# Mutating an antibody Fv against the ATP synthase epsilon chain

A leucine in a loop of the target stood out at this site, with side chains from both antibody domains gathered around it. Beside it ran strands bearing acidic and hydrophobic residues. The target was the ATP synthase epsilon chain from Alphaproteobacteria.

Target sequence: MADRVEFELVSPQRLVKAQLVDMVVIPCSEGDIGVLPGHTPLIGTVRPGVVDMYENGKVSESIFVSGGFVEVTPDRCTLLAEEATYIHDLDQGTAQTRLDAGRQDLEKASSEIEKANAEASIKTAEAMLAALGVSSAAH

Starting Fv: VH: QVQLQESGAEVMKPGASVKISCKATGYTFTDYSIEWMKQRPGGGLEYIGEILIKYGITYYNEKFKGKATFTADTSSNTAYMQLSSLTSEDSAVYYCARRKKLKRYWGQGTTLTVSS VL: DIELTQSPATLSVTPGDSVSLSCRASQSVSDYLHWYQQKSHEPPRLLIKYATTLVSGIPSRFSGSGSGTDFTLSINSVETEDFGMYFCGQTKDLPYTFGGGTKLEIK

The predicted pose of the binder on its target:
Amino acid sequence: MADRVEFELVSPQRLVKAQLVDMVVIPCSEGDIGVLPGHTPLIGTVRPGVVDMYENGKVSESIFVSGGFVEVTPDRCTLLAEEATYIHDLDQGTAQTRLDAGRQDLEKASSEIEKANAEASIKTAEAMLAALGVSSAAH
Amino acid sequence: QVQLQESGAEVMKPGASVKISCKATGYTFTDYSIEWMKQRPGGGLEYIGEILIKYGITYYNEKFKGKATFTADTSSNTAYMQLSSLTSEDSAVYYCARRKKLKRYWGQGTTLTVSS
Amino acid sequence: DIELTQSPATLSVTPGDSVSLSCRASQSVSDYLHWYQQKSHEPPRLLIKYATTLVSGIPSRFSGSGSGTDFTLSINSVETEDFGMYFCGQTKDLPYTFGGGTKLEIK
Repeated sequence: MADRVEFELVSPQRLVKAQLVDMVVIPCSEGDIGVLPGHTPLIGTVRPGVVDMYENGKVSESIFVSGGFVEVTPDRCTLLAEEATYIHDLDQGTAQTRLDAGRQDLEKASSEIEKANAEASIKTAEAMLAALGVSSAAH
Repeated sequence: QVQLQESGAEVMKPGASVKISCKATGYTFTDYSIEWMKQRPGGGLEYIGEILIKYGITYYNEKFKGKATFTADTSSNTAYMQLSSLTSEDSAVYYCARRKKLKRYWGQGTTLTVSS
Repeated sequence: DIELTQSPATLSVTPGDSVSLSCRASQSVSDYLHWYQQKSHEPPRLLIKYATTLVSGIPSRFSGSGSGTDFTLSINSVETEDFGMYFCGQTKDLPYTFGGGTKLEIK
């Protein structure tokens, strides 16, 4: 059995990656989902986190996404990501700077929109730092 | 049954533009991409790119950026490829295909001849 | 782009002969290498997927081997219906690419 699911990564307005994979793990807001061939259709929201692509039982590539939407069909998984960065390109210093800036923006926020944007930036930066603590296991 | 019907053969002059159509039947048009391929006589296939119909998002092989433009009309279940600024190098058979994993359902091919 | 180089360009054989066709990738494509047959005035037909897996309905005289960068399509005891063009294609990375083809022709 060599069935695979077609994974497509779009960010933000163009197809960035398209590959047939054994499985892809998506950080959905309600919890991680493992997408295998034949997965029931769904549309979900994506939280900041790591997308893991599996090839022959092992993680072959890991990509950090800042959020977005995922659409799953039995044959295909399409991730519409806001930002996407390979794990090996993620930098702890940059993530910390982004976290600090987000906290400063939250302190200065004077509207509901400004507050929400600052909180989203903080959440993304925290997820980047968490991924760096886990990303050393990526294949 | 999945079928892709391409527009008929075209004979064009250098410098012109042509629009090749690919009408899809037998499946939900927005569920799958349409790929476009080029094949010169006696040569191999060249992947031009694809359009993700549901999202209206395109991918172009760098070799064909500025040459090929993809559009789709979901009301008529038809994908289009426009080739601009034609030269003799554009003379080829052009296929559209719908890919489901590795299985492709091919159009019959559109022969384009560009001659002075 | 991942370049696929096929050799030889032409094989002239008598029915009953066994042949091997080569495809070499410019960088590793793992097992994302597939073999196609194309007859005159037809679109390509998939023969072998993922380097070694025979597609349902394809005769068992066809087989594939290799991984990474070097791949082989073998035809044991060529039949008259096997003459035509053979291409390799990769789906590891965009843009998808194909080899230039090997023409299998009657001697």

All structures, and the effect of each mutation on binding, came from computational prediction rather than measurement. Numbering is sequential along each chain. Antibody residues are marked VH or VL, and unmarked residues belong to the target. Each variant was built on and compared with the baseline, the best design up to that point.

## VH R99L and VL Y50L

VH R99L in CDR-H3 and VL Y50L in CDR-L2 were predicted to diminish binding sharply. VH Arg99 had formed a salt bridge with Glu6, which leucine cannot do, and VL Tyr50 had rested against Arg4 and Leu20. The variant could not be placed reliably on the target, so either loss may have mattered. The starting design remained the baseline.

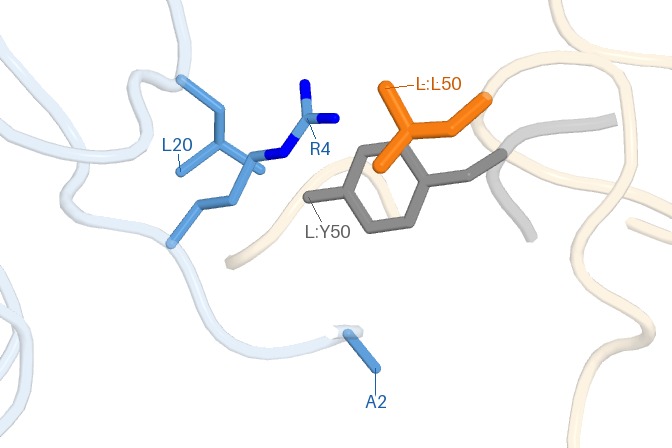
VL Y50L, with the old side chain in gray, the new one in orange, and target Ala2, Arg4 and Leu20 in blue. In every panel, a dashed line is a polar contact in that particular model; the discussion ignores those that don't recur across predictions.

## VH L102I and VL Y32F

Computed binding went far down with VH L102I in CDR-H3 and VL Y32F in CDR-L1. VH Leu102 had lain against Leu20, while VL Tyr32 had hydrogen-bonded to Gln19, Glu55 and the Leu20 backbone. Moving a branch and removing a hydroxyl looked conservative, but no dependable complex emerged to show which change was costly. Both were dropped.

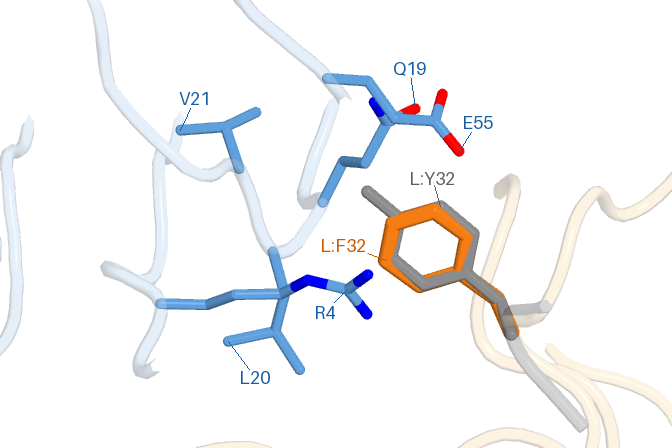
VL Y32F beside target Gln19, Leu20 and Glu55.

## VH Y59P and VL Y32I

Pairing VH Y59P in CDR-H2 with VL Y32I was expected to reduce affinity greatly. VH Tyr59 had covered Leu15, and proline may also have strained the antibody backbone. Isoleucine could not supply the hydrogen bonds of VL Tyr32. The binding geometry was too uncertain to check either idea, and the baseline stood.

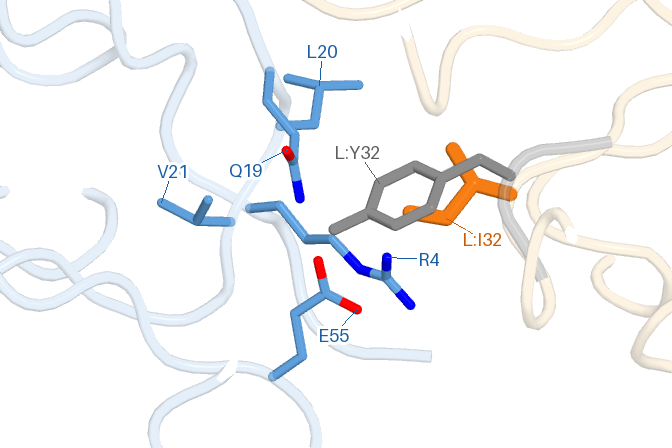
VL Y32I near target Gln19, Leu20 and Glu55.

## VH D31E and VL Y32H

VH D31E in CDR-H1, together with VL Y32H, was predicted to boost binding. VH Glu31 kept a backbone hydrogen bond to Arg76 and added a salt bridge, plausibly through its longer reach. VL His32 still hydrogen-bonded to Gln19 and Glu55 but let go of Leu20. Elsewhere, VL Tyr96 gained a hydrogen bond to the Ala18 backbone, and VL Lys92 lost its salt bridge with Glu55. Both mutations entered the baseline.

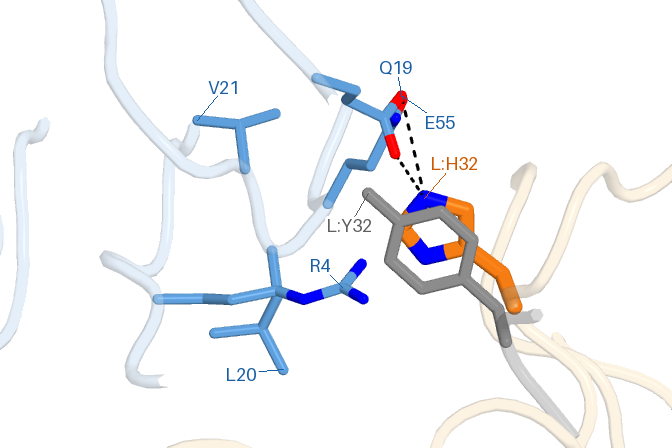
VL Y32H with target Gln19, Leu20 and Glu55.

## VH E31D and VL K92S

With the reversion VH E31D and the CDR-L3 mutation VL K92S, computed binding went down. The shorter acid lost the Arg76 salt bridge. VL Lys92 had paired with Glu61, despite lying near the positive Lys17, whereas serine only grazed Lys17 and Gln19. Either lost charge pair could have accounted for the decline, and neither mutation was kept.

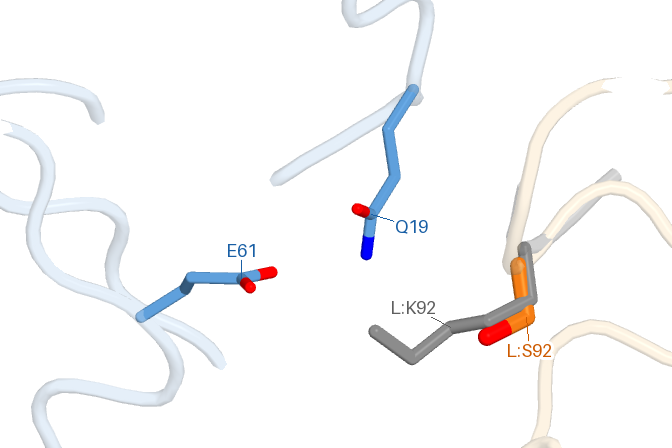
VL K92S with target Gln19 and Glu61.

## VH T58Q and VH Y59M

VH T58Q and VH Y59M, neighbours in CDR-H2, left predicted binding essentially unchanged. VH position 58 stayed at the fringe of the interface, and methionine took over the tyrosine's contact with Leu15. This suggested that a nonpolar surface could serve there without an aromatic ring. The baseline was retained.

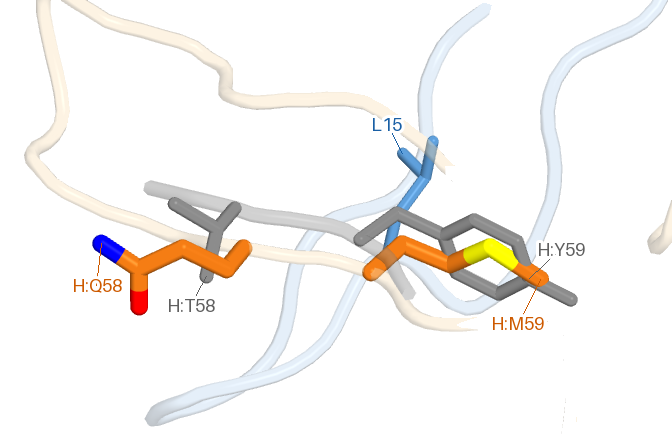
VH Y59M and VH T58Q with target Leu15.

## VH K101G and VL H32Y

Expected affinity held about level with VH K101G in CDR-H3 and VL H32Y. Glycine gave up the lysine's salt bridges with Asp3 and Asp75, and VH Lys100 also lost its bridge to Asp75. Meanwhile, VL Tyr32 regained Leu20 and hydrogen-bonded to Arg4 and Gln19, and VL Ser30 bonded to Glu55. Gains may have offset losses, or the lysine may have contributed little. Neither mutation was adopted here.

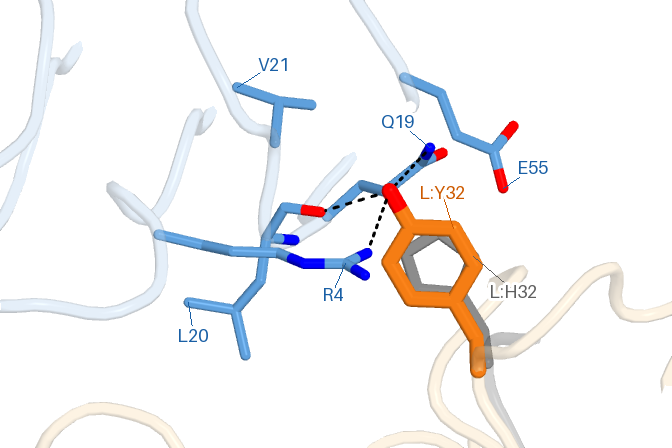
VL H32Y among target Arg4, Gln19, Leu20 and Glu55.

## VH K101G, VL H32N and VL Y96R

The combination of VH K101G, VL H32N and VL Y96R was expected to enhance affinity. In CDR-L3, VL Arg96 traded the tyrosine's hydrogen bond to the Ala18 backbone for a salt bridge with Glu6. VL Asn32 kept a hydrogen bond to Glu55, while VH Gly101 hardly reached the target. New hydrogen bonds joined VH Tyr32 to Asp75 and VL Asp31 to Asn56, and VL Lys92 paired with Glu55 again. Positive charge near Glu6 plausibly helped, although its share was not isolated. All three mutations were carried forward.

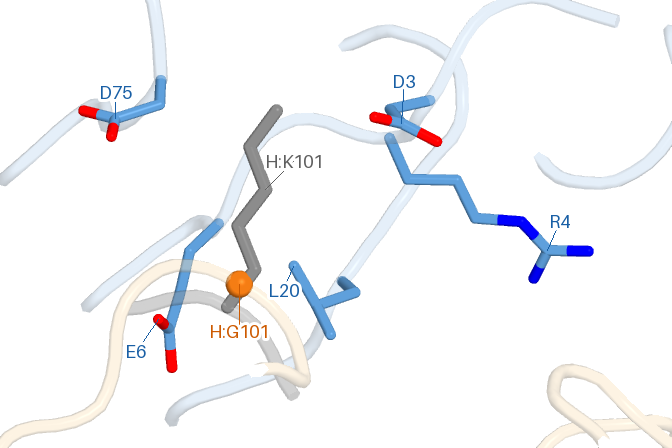
VH K101G with target Asp3, Arg4, Glu6, Leu20 and Asp75.

## VH L52T and VH G101M

VH L52T in CDR-H2 and VH G101M sent computed binding steeply down. VH Leu52 had pressed against Glu8 and Leu15, but the smaller, more polar threonine found no consistent contact. Methionine settled against Arg4, Leu20 and Asp75, while the hydrogen bonds from VH Tyr32 to Asp75 and VL Asp31 to Asn56 disappeared. The added packing apparently did not repay these losses, and the variant was discarded.

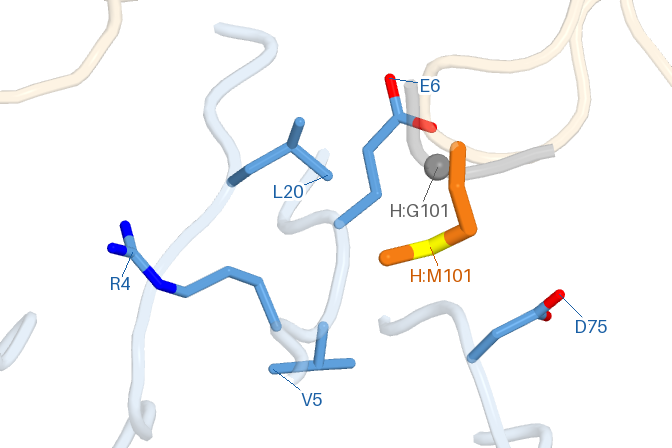
VH G101M near target Arg4, Leu20 and Asp75.

## VH Y55Q and VL D31L

VH Y55Q in CDR-H2 and VL D31L in CDR-L1 were predicted to diminish binding severely. VH Tyr55 had suited a mixed surface, hydrogen-bonding to Glu71 while lying across Thr78 and Leu80. Glutamine lacked that ring, and leucine could not replace the salt bridge from VL Asp31 to Arg4. With no trustworthy placement of the variant, the new contacts were unknown. The baseline stayed.

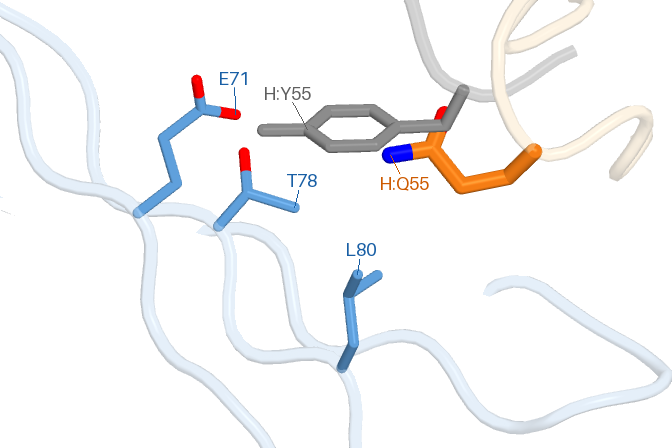
VH Y55Q with target Glu71, Thr78 and Leu80.

## VL K49R, VL Y50H and VL L94V

Together, VL K49R, VL Y50H and VL L94V were expected to reduce affinity substantially. The framework residue VL Arg49 preserved a salt bridge with Asp3, and VL His50 still leaned on Arg4. In CDR-L3, the shorter VL Val94 held Leu15 but lost Lys17 and Ala18. VH Leu52 also came off Leu15, and VH Ile57 off Arg14. Looser packing seemed to outweigh gains such as a salt bridge from VH Arg99 to Glu8, and none of the mutations was kept.

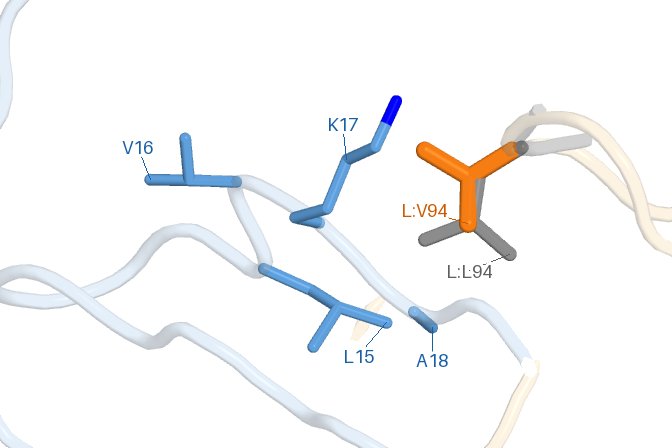
VL L94V beside target Leu15, Val16, Lys17 and Ala18.

## VH T58A and VL N32Y

Computed binding went down heavily with VH T58A and VL N32Y. VH position 58 remained peripheral, and VL Tyr32 again engaged Arg4, Gln19, Leu20 and Glu55. However, VH Ile57 lost its packing with Leu15, VH Lys100 its packing with Asp75, and VL Asp31 its hydrogen bond to Asn56. The local contacts did not explain so large a drop. Tyrosine had been tolerated earlier and perhaps shifted the Fv in this background. The pair was set aside.

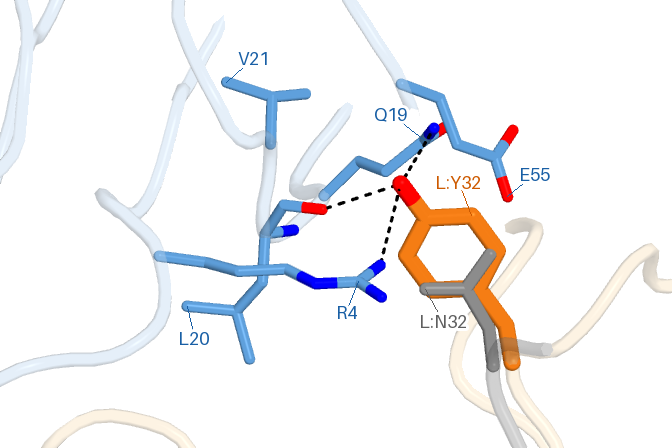
VL N32Y with target Arg4, Gln19, Leu20 and Glu55.

## VH Y32E, VL K92P and VL D93N

VH Y32E in CDR-H1, with VL K92P and VL D93N in CDR-L3, was predicted to diminish binding greatly. An acid replaced the tyrosine that had hydrogen-bonded to Asp75, inviting repulsion. The VL mutations removed the charges that had paired with Glu55 and Lys17, respectively. No reliable complex was obtained, so these explanations stayed tentative, and the baseline was unchanged.

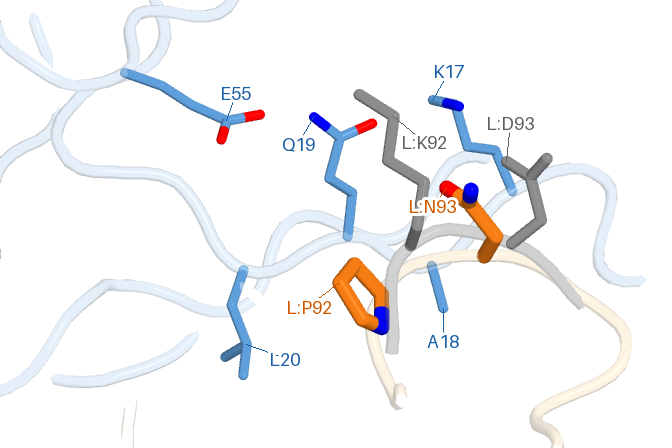
VL K92P and VL D93N near target Lys17, Gln19 and Glu55.

## VH E50R and VL R96L

Computed binding went up with VH E50R in CDR-H2 and VL R96L. VH Glu50 had sat close to the similarly charged Glu8. Arginine instead formed salt bridges with Glu6 and Glu8 while still resting on Leu15. VL Leu96 made no lasting target contact, so the pairing with Glu6 had in effect moved from VL to VH. VH Tyr55 also gained a hydrogen bond to Arg76. Turning repulsion into attraction was the likeliest explanation, though the mutations were only tested together. Both were kept.

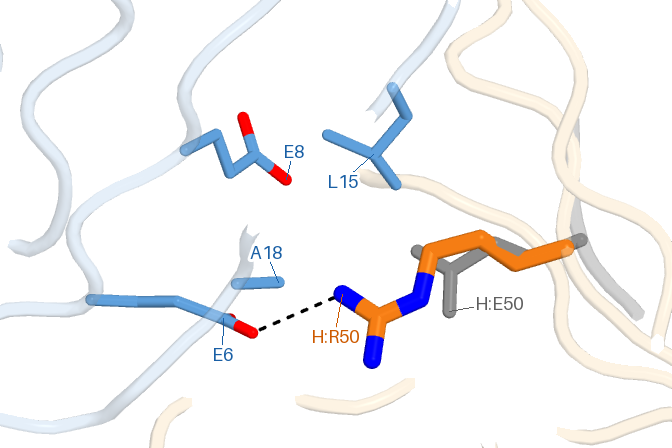
VH E50R with target Glu6, Glu8, Leu15 and Ala18.

## VH L52N, VH I57V and VH G101R

VH L52N, VH I57V and VH G101R were expected to reduce affinity sharply. VH Asn52 hydrogen-bonded to Glu8 but no longer covered Leu15, and VH Val57 lost Gln13. VH Arg101 reached Asp75 and the Pro74 backbone, yet VH Tyr55 lost its bond to Arg76 and VL Leu94 its contact with Lys17. As with VH L52T, reduced packing around Leu15 was a plausible cause, but both variants also enlarged VH position 101. The mutations were not retained.

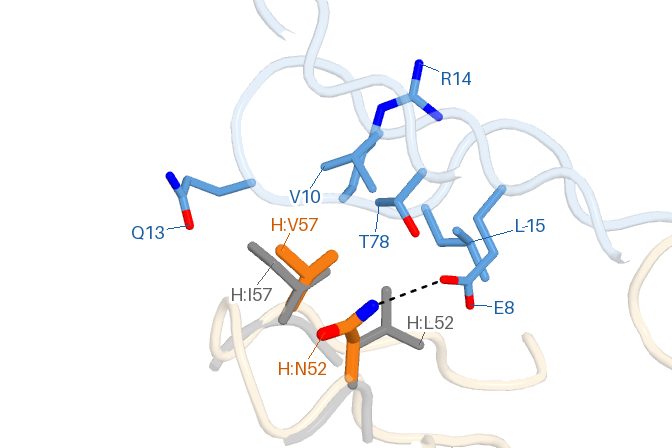
VH I57V and VH L52N among target Glu8, Val10, Gln13, Arg14 and Leu15.

## The resulting design and what the target favored

The best design carried VH D31E, VH E50R, VH K101G, VL Y32N and VL Y96L, and its predicted binding was far stronger than that of the starting Fv.

Final Fv: VH: QVQLQESGAEVMKPGASVKISCKATGYTFTEYSIEWMKQRPGGGLEYIGRILIKYGITYYNEKFKGKATFTADTSSNTAYMQLSSLTSEDSAVYYCARRKGLKRYWGQGTTLTVSS VL: DIELTQSPATLSVTPGDSVSLSCRASQSVSDNLHWYQQKSHEPPRLLIKYATTLVSGIPSRFSGSGSGTDFTLSINSVETEDFGMYFCGQTKDLPLTFGGGTKLEIK

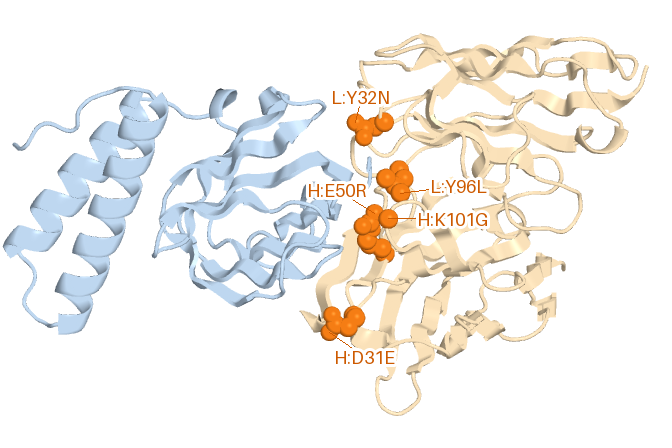
The whole final complex, with the target in pale blue, the Fv in pale orange, and side chains that differ from the start as orange spheres.

Because mutations were always made in groups, the preferences of single positions remained inferences. The predictions favored nonpolar cover around Leu15 from VH Leu52, VH Ile57, VL Leu94 and a tyrosine or methionine at VH position 59. Further packing came from VH Tyr55 on Thr78 and Leu80, VH Leu102 on Leu20, and VL Tyr50 on Arg4.

They also favored complementary charges: VH Arg50 and VH Arg99 at the acidic patch of Glu6 and Glu8, VH Glu31 at Arg76, VH Lys54 at Glu71, VL Asp31 at Arg4, VL Lys92 at Glu55, and VL Asp93 at Lys17. A compact hydrogen-bonding residue suited VL position 32, and glycine sufficed at VH position 101.

The predictions argued against shrinking the side chains around Leu15, removing charge pairs without compensation, or placing an acid beside Asp75. Bulky residues that gained local contacts did not help when contacts elsewhere in the interface were lost.